A lone phenylalanine lies on a strand of the target, a DUF1318 domain-containing protein from Pseudomonas, in a site otherwise rich in charged and polar side chains. The binder was a 65-residue minibinder that faced this site with two helices. All structures and binding changes described here were predicted by computation, and none was observed experimentally.

Target sequence: MNTTRLILPLLASLAGEATAHAENLDQTEARTRIGQVLTCKRTVSPEQFDALVKAAKGQATVQASELSDAEYSLPQPVDVYGKPITQLTAHAASDGEGDFNEFSGVFKGQRVEDIARLSGIGKDDLGHYTQAVGNHDLSLRDESGSTYIACTQDKRSAQ

Starting binder, the first lead: QEETEEEKKERKEELEILLEEKIKARNKYKQLMEVFKNSDNYNYFLRRFEFFERRIEKAKKELEQ

Predicted starting complex, target first:
């Protein structure tokens, strides 16, 4: 039971099918994982986050630089606390900033107090909407009438 | 569990190094805010400056323990 046809198509089929299946199967799962990153339930590198956004068929709208974080838009929203997010950012700490990454999303037109109530994130000792989640820092902030949710993934080994 | 005096010293020395890193980063973004005060990038640098201000406050509080 050995045919030249099985050997050749198997190699080509595996490569083609893996690529096609990964792309199709990953879109819904990619959005789920993005939501997990934004709420500090999943740890990723900036490169892994970019791959998740691409698997969700999102587009990079601003490339990371010394002048801005990476920005992304999603064609289908990620649901976080029952609210849609389609705009995301990623910050990789540069030399001299320490060893962290930060991933964020925007609740357009939602008040920070409302998202805080939905999420259960309260104010810390310093009056900021923050919550420790393992080694990560989950935060909410108001900006121009919208709420940003951010997960700061601090990689300090001594802490 | 219980921290030894040597472990506490090492922890505080590491916290001080990390605090100095945050202060340098905060100062970088403060300078960038001033340089770009009339540009679309101002709000980005302001957000980073405020981020490091919060991290510095937290680190100083940790050092008091």
């Amino acid at each position: 039971m050995n045919t030249t046809r099985l050997i050749l198509p198997l190699l080509a089929s595996l490569a083609g099918e893996a690529t096609a299946h990964a792309e199709n199967l990953d879109q819904t799962e990619a959005r789920t994982r993005i939501g997990q990153v934004l709420t500090c339930k999943r740890t990723v590198s900036p490169e892994q986050f970019d791959a998740l956004v691409k698997a969700a068929k999102g587009q990079a709208t601003v490339q990371a630089s010394e002048l801005s974080d990476a920005e992304y838009s999603l064609p289908q929203p990620v649901d976080v606390y029952g609210k849609p997010i389609t705009q995301l950012t990623a910050h990789a700490a540069s030399d001299g900033e320490g060893d962290f990454n930060e991933f964020s999303g925007v609740f357009k037109g939602q008040r920070v107090e409302d998202i805080a109530r939905l999420s259960g994130i309260g104010k810390d000792d310093l009056g900021h909407y923050t919550q420790a989640v393992g080694n990560h820092d989950l935060s909410l902030r108001d900006e121009s009438g919208s709420t940003y949710i951010a997960c700061t993934q601090d990689k300090r080994s001594a802490q | 569990q219980e921290e030894t005096e040597e472990e506490k010293k090492e922890r505080k020395e590491e916290l001080e190094i990390l605090l100095e890193e945050k202060i340098k980063a905060r100062n970088k973004y403060k300078q960038l805010m001033e340089v770009f005060k009339n540009s679309d990038n101002y709000n980005y640098f302001l957000r980073r400056f405020e981020f490091f201000e919060r991290r510095i406050e937290k680190a100083k509080k940790e050092l008091e323990q």

After Y44W/E57K in round 1, the binder showed a large predicted loss in affinity relative to the current lead. On helix 2, Tyr44 had rested against the target's Leu67–Asp69 loop and hydrogen-bonded to Asp69, while Glu57 had touched target Leu126. The variant could not be placed reliably. Tryptophan may have been too bulky for the loop, but the charge reversal could also have mattered.

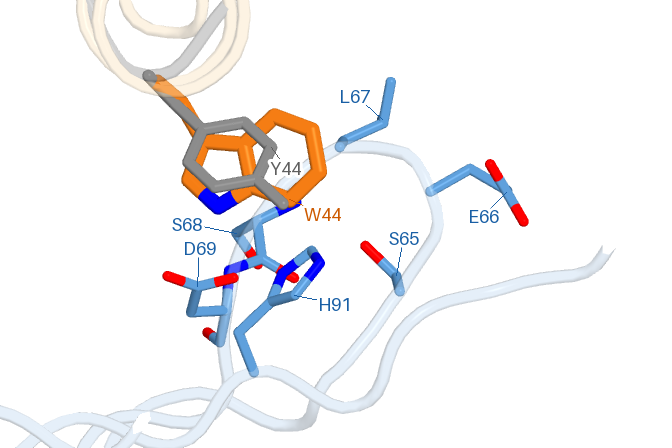
Y44W laid onto the earlier pose, with the old side chain gray, the new one orange, and target Ser65 to Asp69 and His91 blue. The close-ups each come from a single predicted structure, whose polar contacts are dashed; only those that persist from model to model count as bonds in the text.

Round 2 tried Y29H/R47H, which was predicted to impair binding severely. The binder's Tyr29 had hydrogen-bonded to target Glu97, and its Arg47 had formed a salt bridge with target Glu143, despite lying near the target's positive Arg141. No dependable pose emerged. Histidine, shorter and mostly uncharged, may have replaced neither interaction.

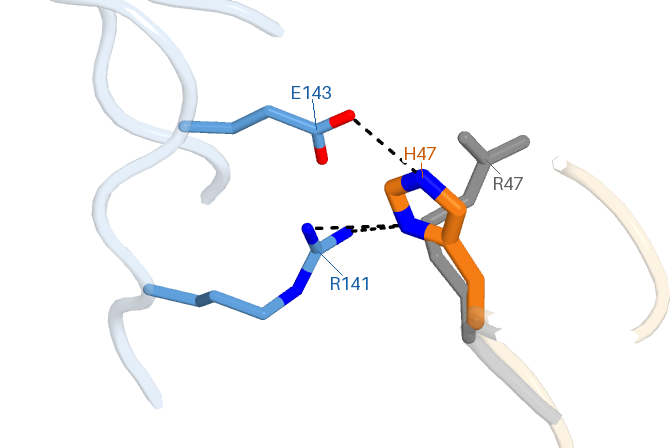
R47H beside target Arg141 and Glu143.

For A25M/R47Q in round 3, the computed effect on binding was unfavorable. Met25 kept alanine's contact with target Glu97 and added Gly96, but Gln47 only grazed target Arg141 and Glu143, without the salt bridge. Binder Lys28 also lost its bridge to Glu97, while Arg48 switched to that partner from Asp69. Poorer charge pairing plausibly contributed.

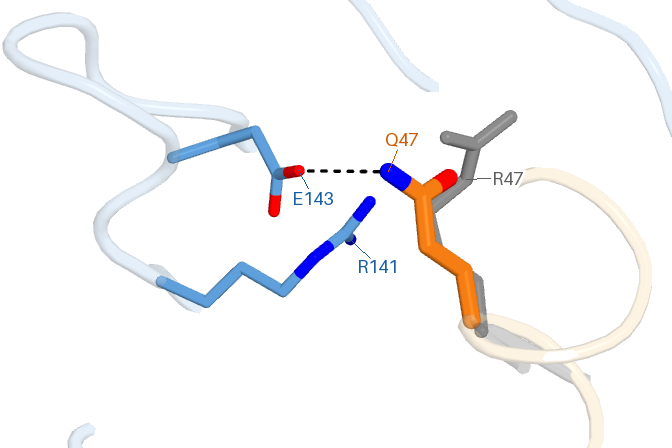
R47Q beside target Arg141 and Glu143.

The binder bearing F51I/E57R in round 4 was expected to stick less well than the current lead. Ile51 still met target Phe100 and Thr152, and Arg57 still met target Leu126. The binder shifted, gaining polar contacts elsewhere and giving up some packing, so the contacts offered no clear explanation.

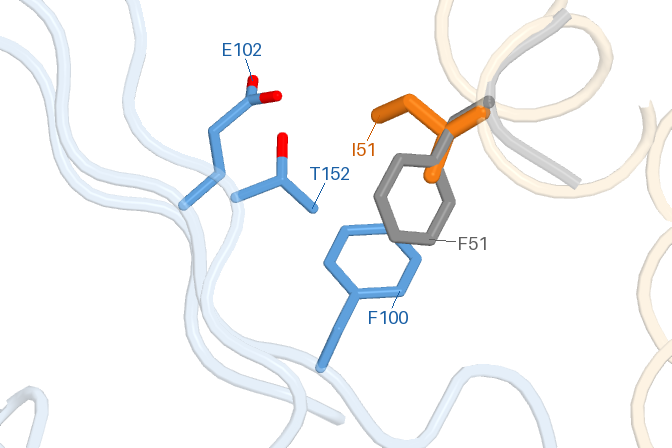
F51I near target Phe100, Glu102 and Thr152, with the old binder laid onto the new pose.

As far as predicted binding went, round 5's Y44V/E57I was detrimental. Where tyrosine had covered the target's Leu67–Asp69 loop, Val44 scarcely reached Asp69, and Ile57 kept only a faint contact with target Leu126. The pose moved, separating binder Ala25 and Tyr29 from Glu97. Valine was probably too small to span the loop.

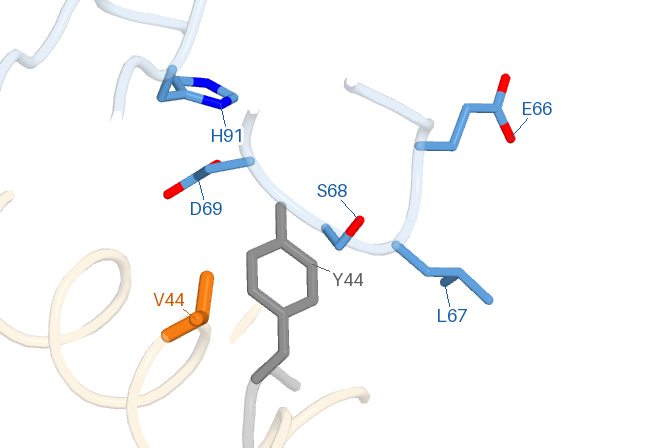
Y44V with target Glu66 to Asp69 and His91.

In round 6, the binder with L15H/Y29N fell far short of the current lead in modelled affinity. Leu15 had no lasting target contact, whereas Tyr29 had both leaned on and hydrogen-bonded to target Glu97. The variant had no reliable placement. A second setback involving Tyr29 suggested that its reach mattered, though it was never changed alone.

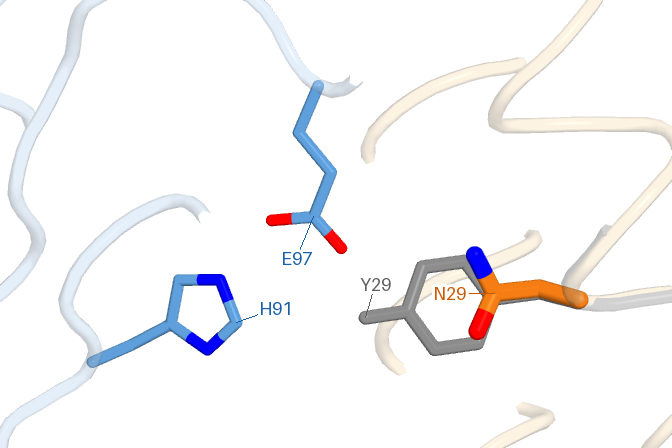
Y29N laid onto the earlier pose, near target His91 and Glu97.

After K61L/E62L in round 7, predicted affinity was about level with the current lead, which was retained. Binder position 61 traded a salt bridge with target Asp125 for packing against Leu126, and position 62 had no steady partner before or after. The bridge appeared dispensable, or the new hydrophobic contact made up for it.

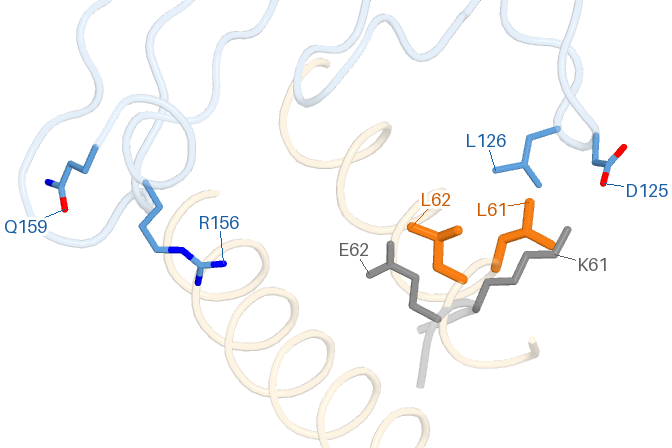
K61L/E62L with target Asp125, Leu126, Arg156 and Gln159.

Round 8 examined E14V/K58V, which weakened computed binding. Glu14 had merely brushed target Gln159, but Lys58 had formed a salt bridge with target Asp137. Neither valine held a contact, and binder Ala25 and Arg47 lost some packing. Removing a polar partner from Asp137 seemed the likelier cost.

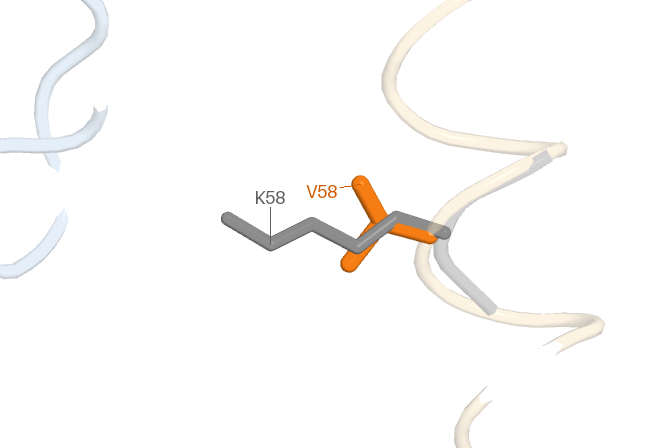
K58V, with the old binder laid onto the new pose and no target residue near enough to draw.

The predicted effect of F45P/R48V in round 9 was strongly unfavorable. Phe45 had lain against target Leu67, while Arg48 had bridged to target Asp69 and Glu102 and touched His91. No trustworthy pose was found. Proline tends to disrupt helices and valine cannot pair with acids, so either change could have been responsible.

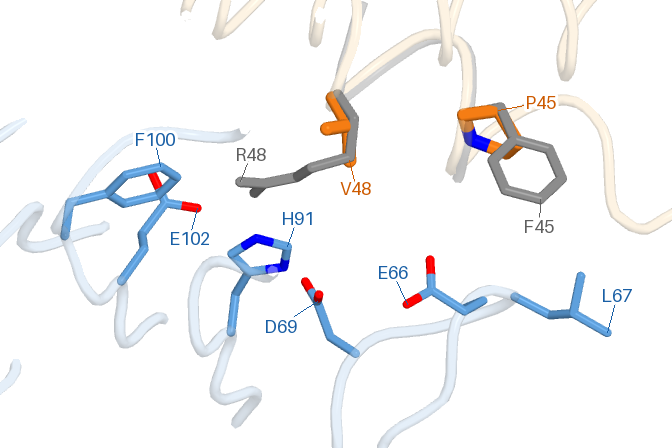
F45P/R48V laid onto the earlier pose, with target Glu66, Leu67, Asp69, His91, Phe100 and Glu102.

Bearing E21L/F52K in round 10, the binder was predicted to hold the target far less well than the current lead. Glu21 had only skimmed target Gly96 and Gly98, whereas Phe52 had nestled against target Glu97 and Phe100. The variant's placement was uncertain, but lysine would presumably be a poor substitute for a ring beside Phe100.

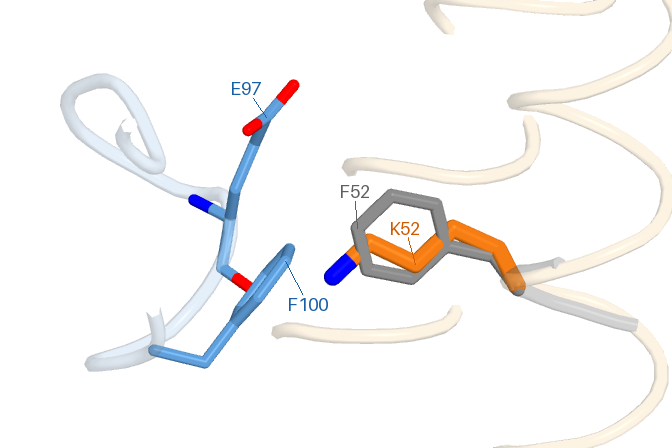
F52K laid onto the earlier pose, beside target Glu97 and Phe100.

For modelled binding, Y44F/F51V in round 11 was beneficial. Phe44 gave up the hydrogen bond to target Asp69 but lay along the loop from Glu66 to Asp69. Val51 kept target Phe100 and released Thr152. The binder shifted, bringing its Asn43, Leu46 and Arg47 against target Glu143, Arg141 and Tyr148, respectively. Arg47 also escaped the nearby charge of Arg141, although Arg48 lost its bridge to target Glu102.

The ring at position 44 thus seemed more important than its hydroxyl, though neither change could be credited alone. Both were carried forward in the new lead.

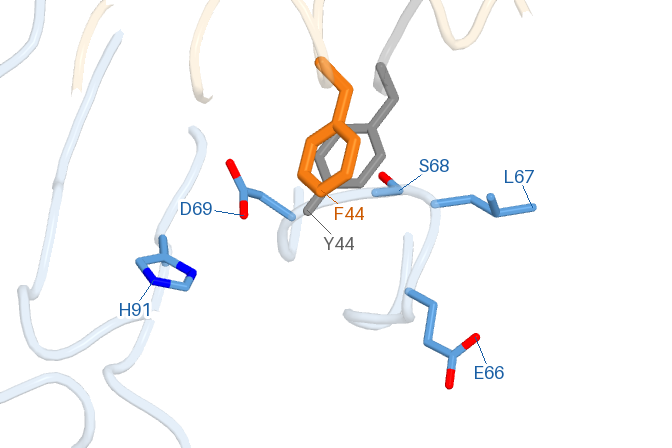
Y44F with target Glu66 to Asp69 and His91.

In round 12, the binder with R55F/K58N was predicted to outbind the current lead. Arg55 had formed a salt bridge with target Asp154, whereas Phe55 packed against Phe100, Thr152 and Asp154. Asn58 replaced lysine's bridge to target Asp137 with a hydrogen bond. On helix 1, Lys22 now paired with Asp154, Glu21 paired with target Arg156, and Leu15 reached target Ala158.

The pair may have worked by adding aromatic packing while both target acids still had partners. This variant became the current lead.

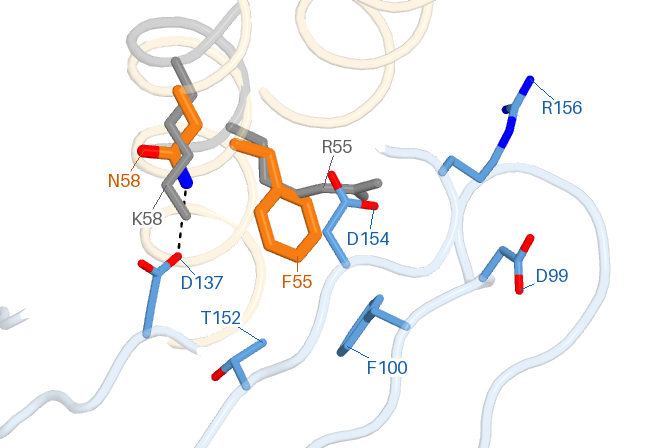
R55F/K58N with target Asp99, Phe100, Asp137, Thr152, Asp154 and Arg156.

After R54A/F55S in round 13, computed affinity dropped far below that of the current lead. Ala54 touched target His128 and Thr130 but lacked arginine's bridge to Asp124. Ser55 hydrogen-bonded to target Asp137 in place of the ring's broad packing. The pose shifted, and helix 1 rearranged its contacts. Small side chains apparently could not make up for the lost ring and charge.

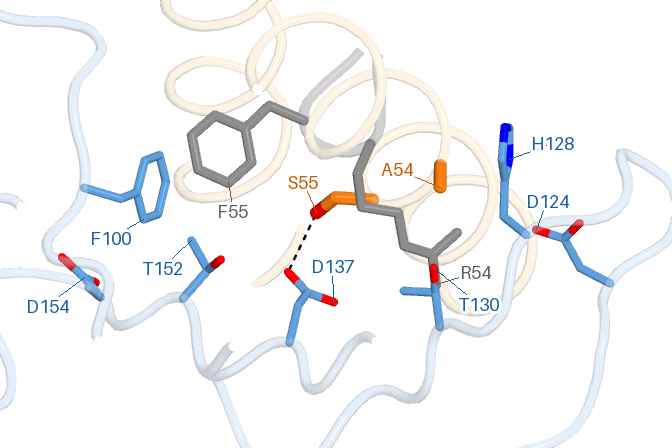
R54A/F55S with target Phe100, Asp124, His128, Thr130, Asp137, Thr152 and Asp154.

Round 14 turned to R54H/E62H, which greatly impaired predicted binding. Arg54 had paired with target Asp124 and rested on Thr130, while Glu62 had hardly met target Ala158 and Gln159. No pose could be assigned with confidence. Since position 62 had accepted leucine earlier, losing Arg54 was the more plausible cause.

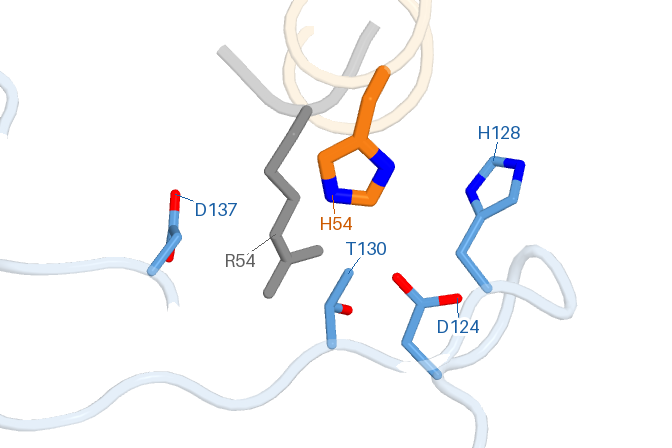
R54H with target Asp124, His128, Thr130 and Asp137.

For F52K/E62S in round 15, the modelled effect on binding was highly unfavorable. The changes removed Phe52 from its seat against target Glu97 and Phe100, along with the marginal Glu62, and left no reliable pose. F52K had now fared badly alongside two different changes, suggesting a need for the ring.

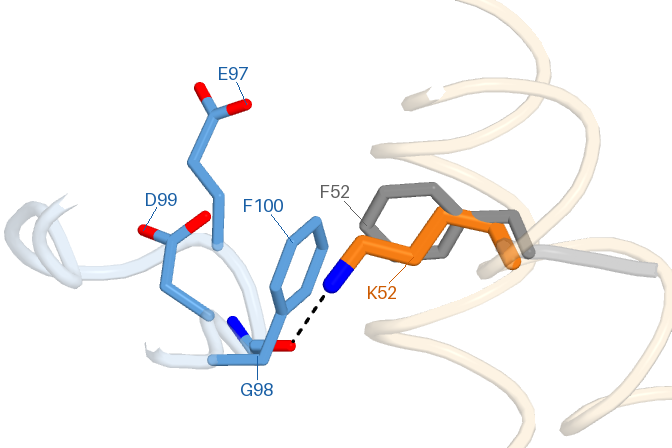
F52K beside target Glu97, Gly98, Asp99 and Phe100.

The binder bearing F44M/L46H in round 16 was expected to stick much more weakly than the current lead. Met44 kept the target's Leu67–Asp69 stretch but lost Glu66. His46 stayed against target Arg141 and added a hydrogen bond, and binder Val51 reached Thr152. These contacts did not explain so large a drop, although flexible methionine may fit the loop less well than a flat ring.

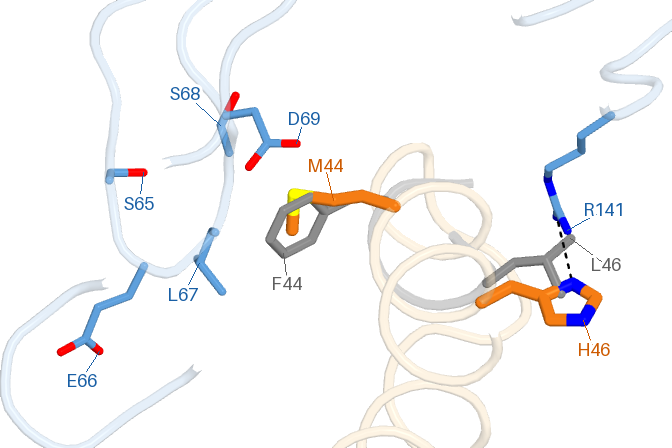
F44M/L46H with target Ser65 to Asp69 and Arg141.

As far as computed binding went, F36M/E53S in round 17 was very detrimental. Phe36 had touched target Leu67, and Glu53 had grazed target Leu126 and His128. Neither replacement kept a steady contact. These modest losses left the size of the effect unexplained.

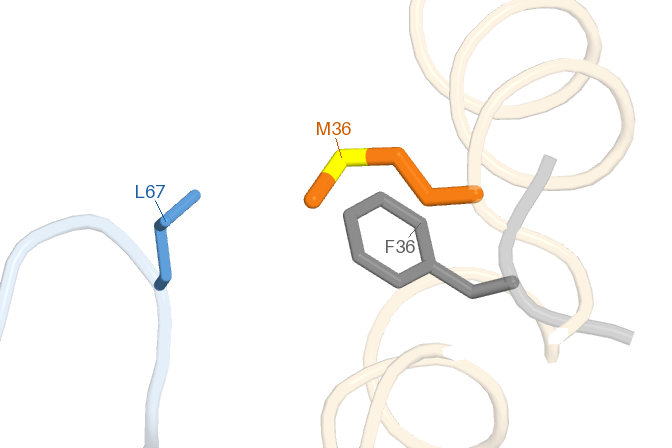
F36M near target Leu67.

In round 18, the binder with E14K/L46S surpassed the current lead in predicted affinity. Lys14 reached target Ala158, where glutamate had held no steady contact, and Ser46 hydrogen-bonded to target Arg141, which leucine had simply leaned on. Binder Glu50 also settled against Arg141, Arg54 paired with target Glu102, and Tyr29 hydrogen-bonded to Glu97, while Phe36 left Leu67.

A small polar residue may have made room around Arg141 that histidine had not, but the two changes were not tested separately. Both were kept.

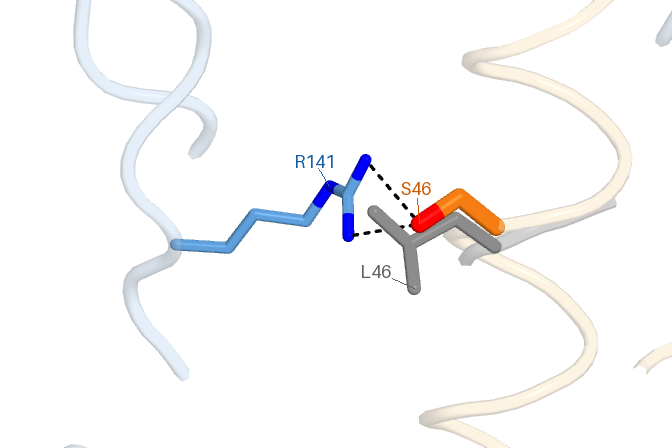
L46S beside target Arg141.

After L18G/F45A in round 19, the binder lost predicted affinity relative to the current lead. Leu18 had covered target Arg156 and Ser157, whereas Gly18 hardly reached Arg156. Ala45 lost phenylalanine's contact with target Leu67, although binder Phe36 returned there. Reduced packing probably contributed, and glycine may also have loosened helix 1.

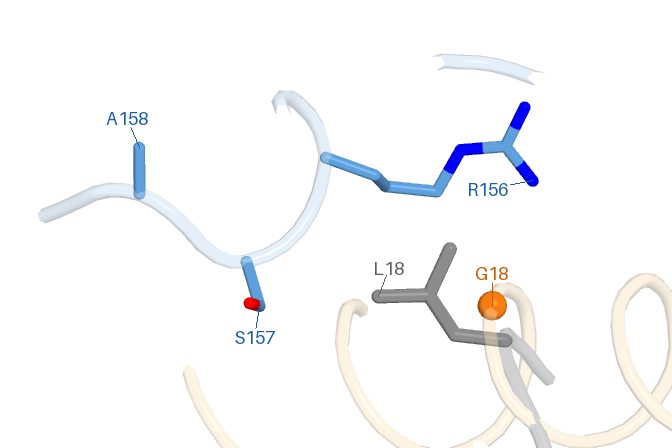
L18G with target Arg156, Ser157 and Ala158.

The best design was the lead from round 18, carrying E14K/Y44F/L46S/F51V/R55F/K58N. It was predicted to bind far better than the starting binder, and its interface was modelled with confidence.

Final sequence: QEETEEEKKERKEKLEILLEEKIKARNKYKQLMEVFKNSDNYNFFSRRFEVFERFIENAKKELEQ

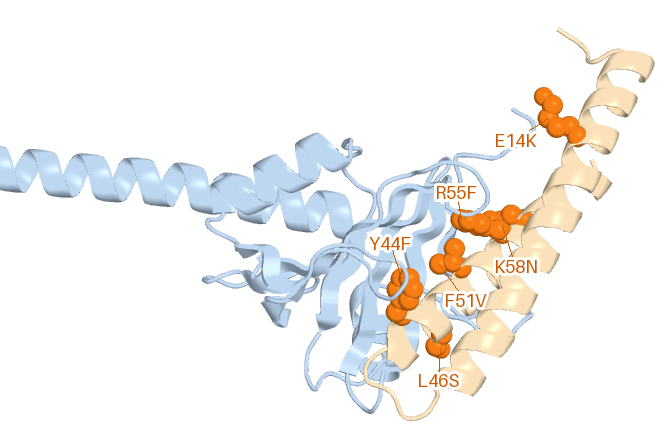
The whole final complex, with the target pale blue, the binder pale orange, and side chains that differ from the start as orange spheres.

For this target, the predictions favored a hydrophobic center on helix 2, with phenylalanines at binder positions 52 and 55 and a compact valine at 51 gathered around target Phe100. At the target's Leu67 loop, they favored phenylalanines at 44 and 45.

Around that center, they favored matched polar partners: binder Arg47, Arg48 and Arg54 for target Glu143, Asp69 and Glu102, binder Asn58 for target Asp137, and binder Ser46 and Glu50 for target Arg141. Helix 1 supplied Lys28 and Tyr29 for target Glu97, and Leu18, Glu21 and Lys22 for the target's Asp154–Ser157 stretch.

Because changes always came in pairs, these individual preferences remained inferences. With that caveat, the predictions argued against lysine at binder position 52, serine at 55, a bulkier or nonaromatic residue at 44, shortening Tyr29 or the interface arginines, and proline or glycine within the helices. They also urged caution in replacing Phe36 and Glu53, even though these made little contact with the target.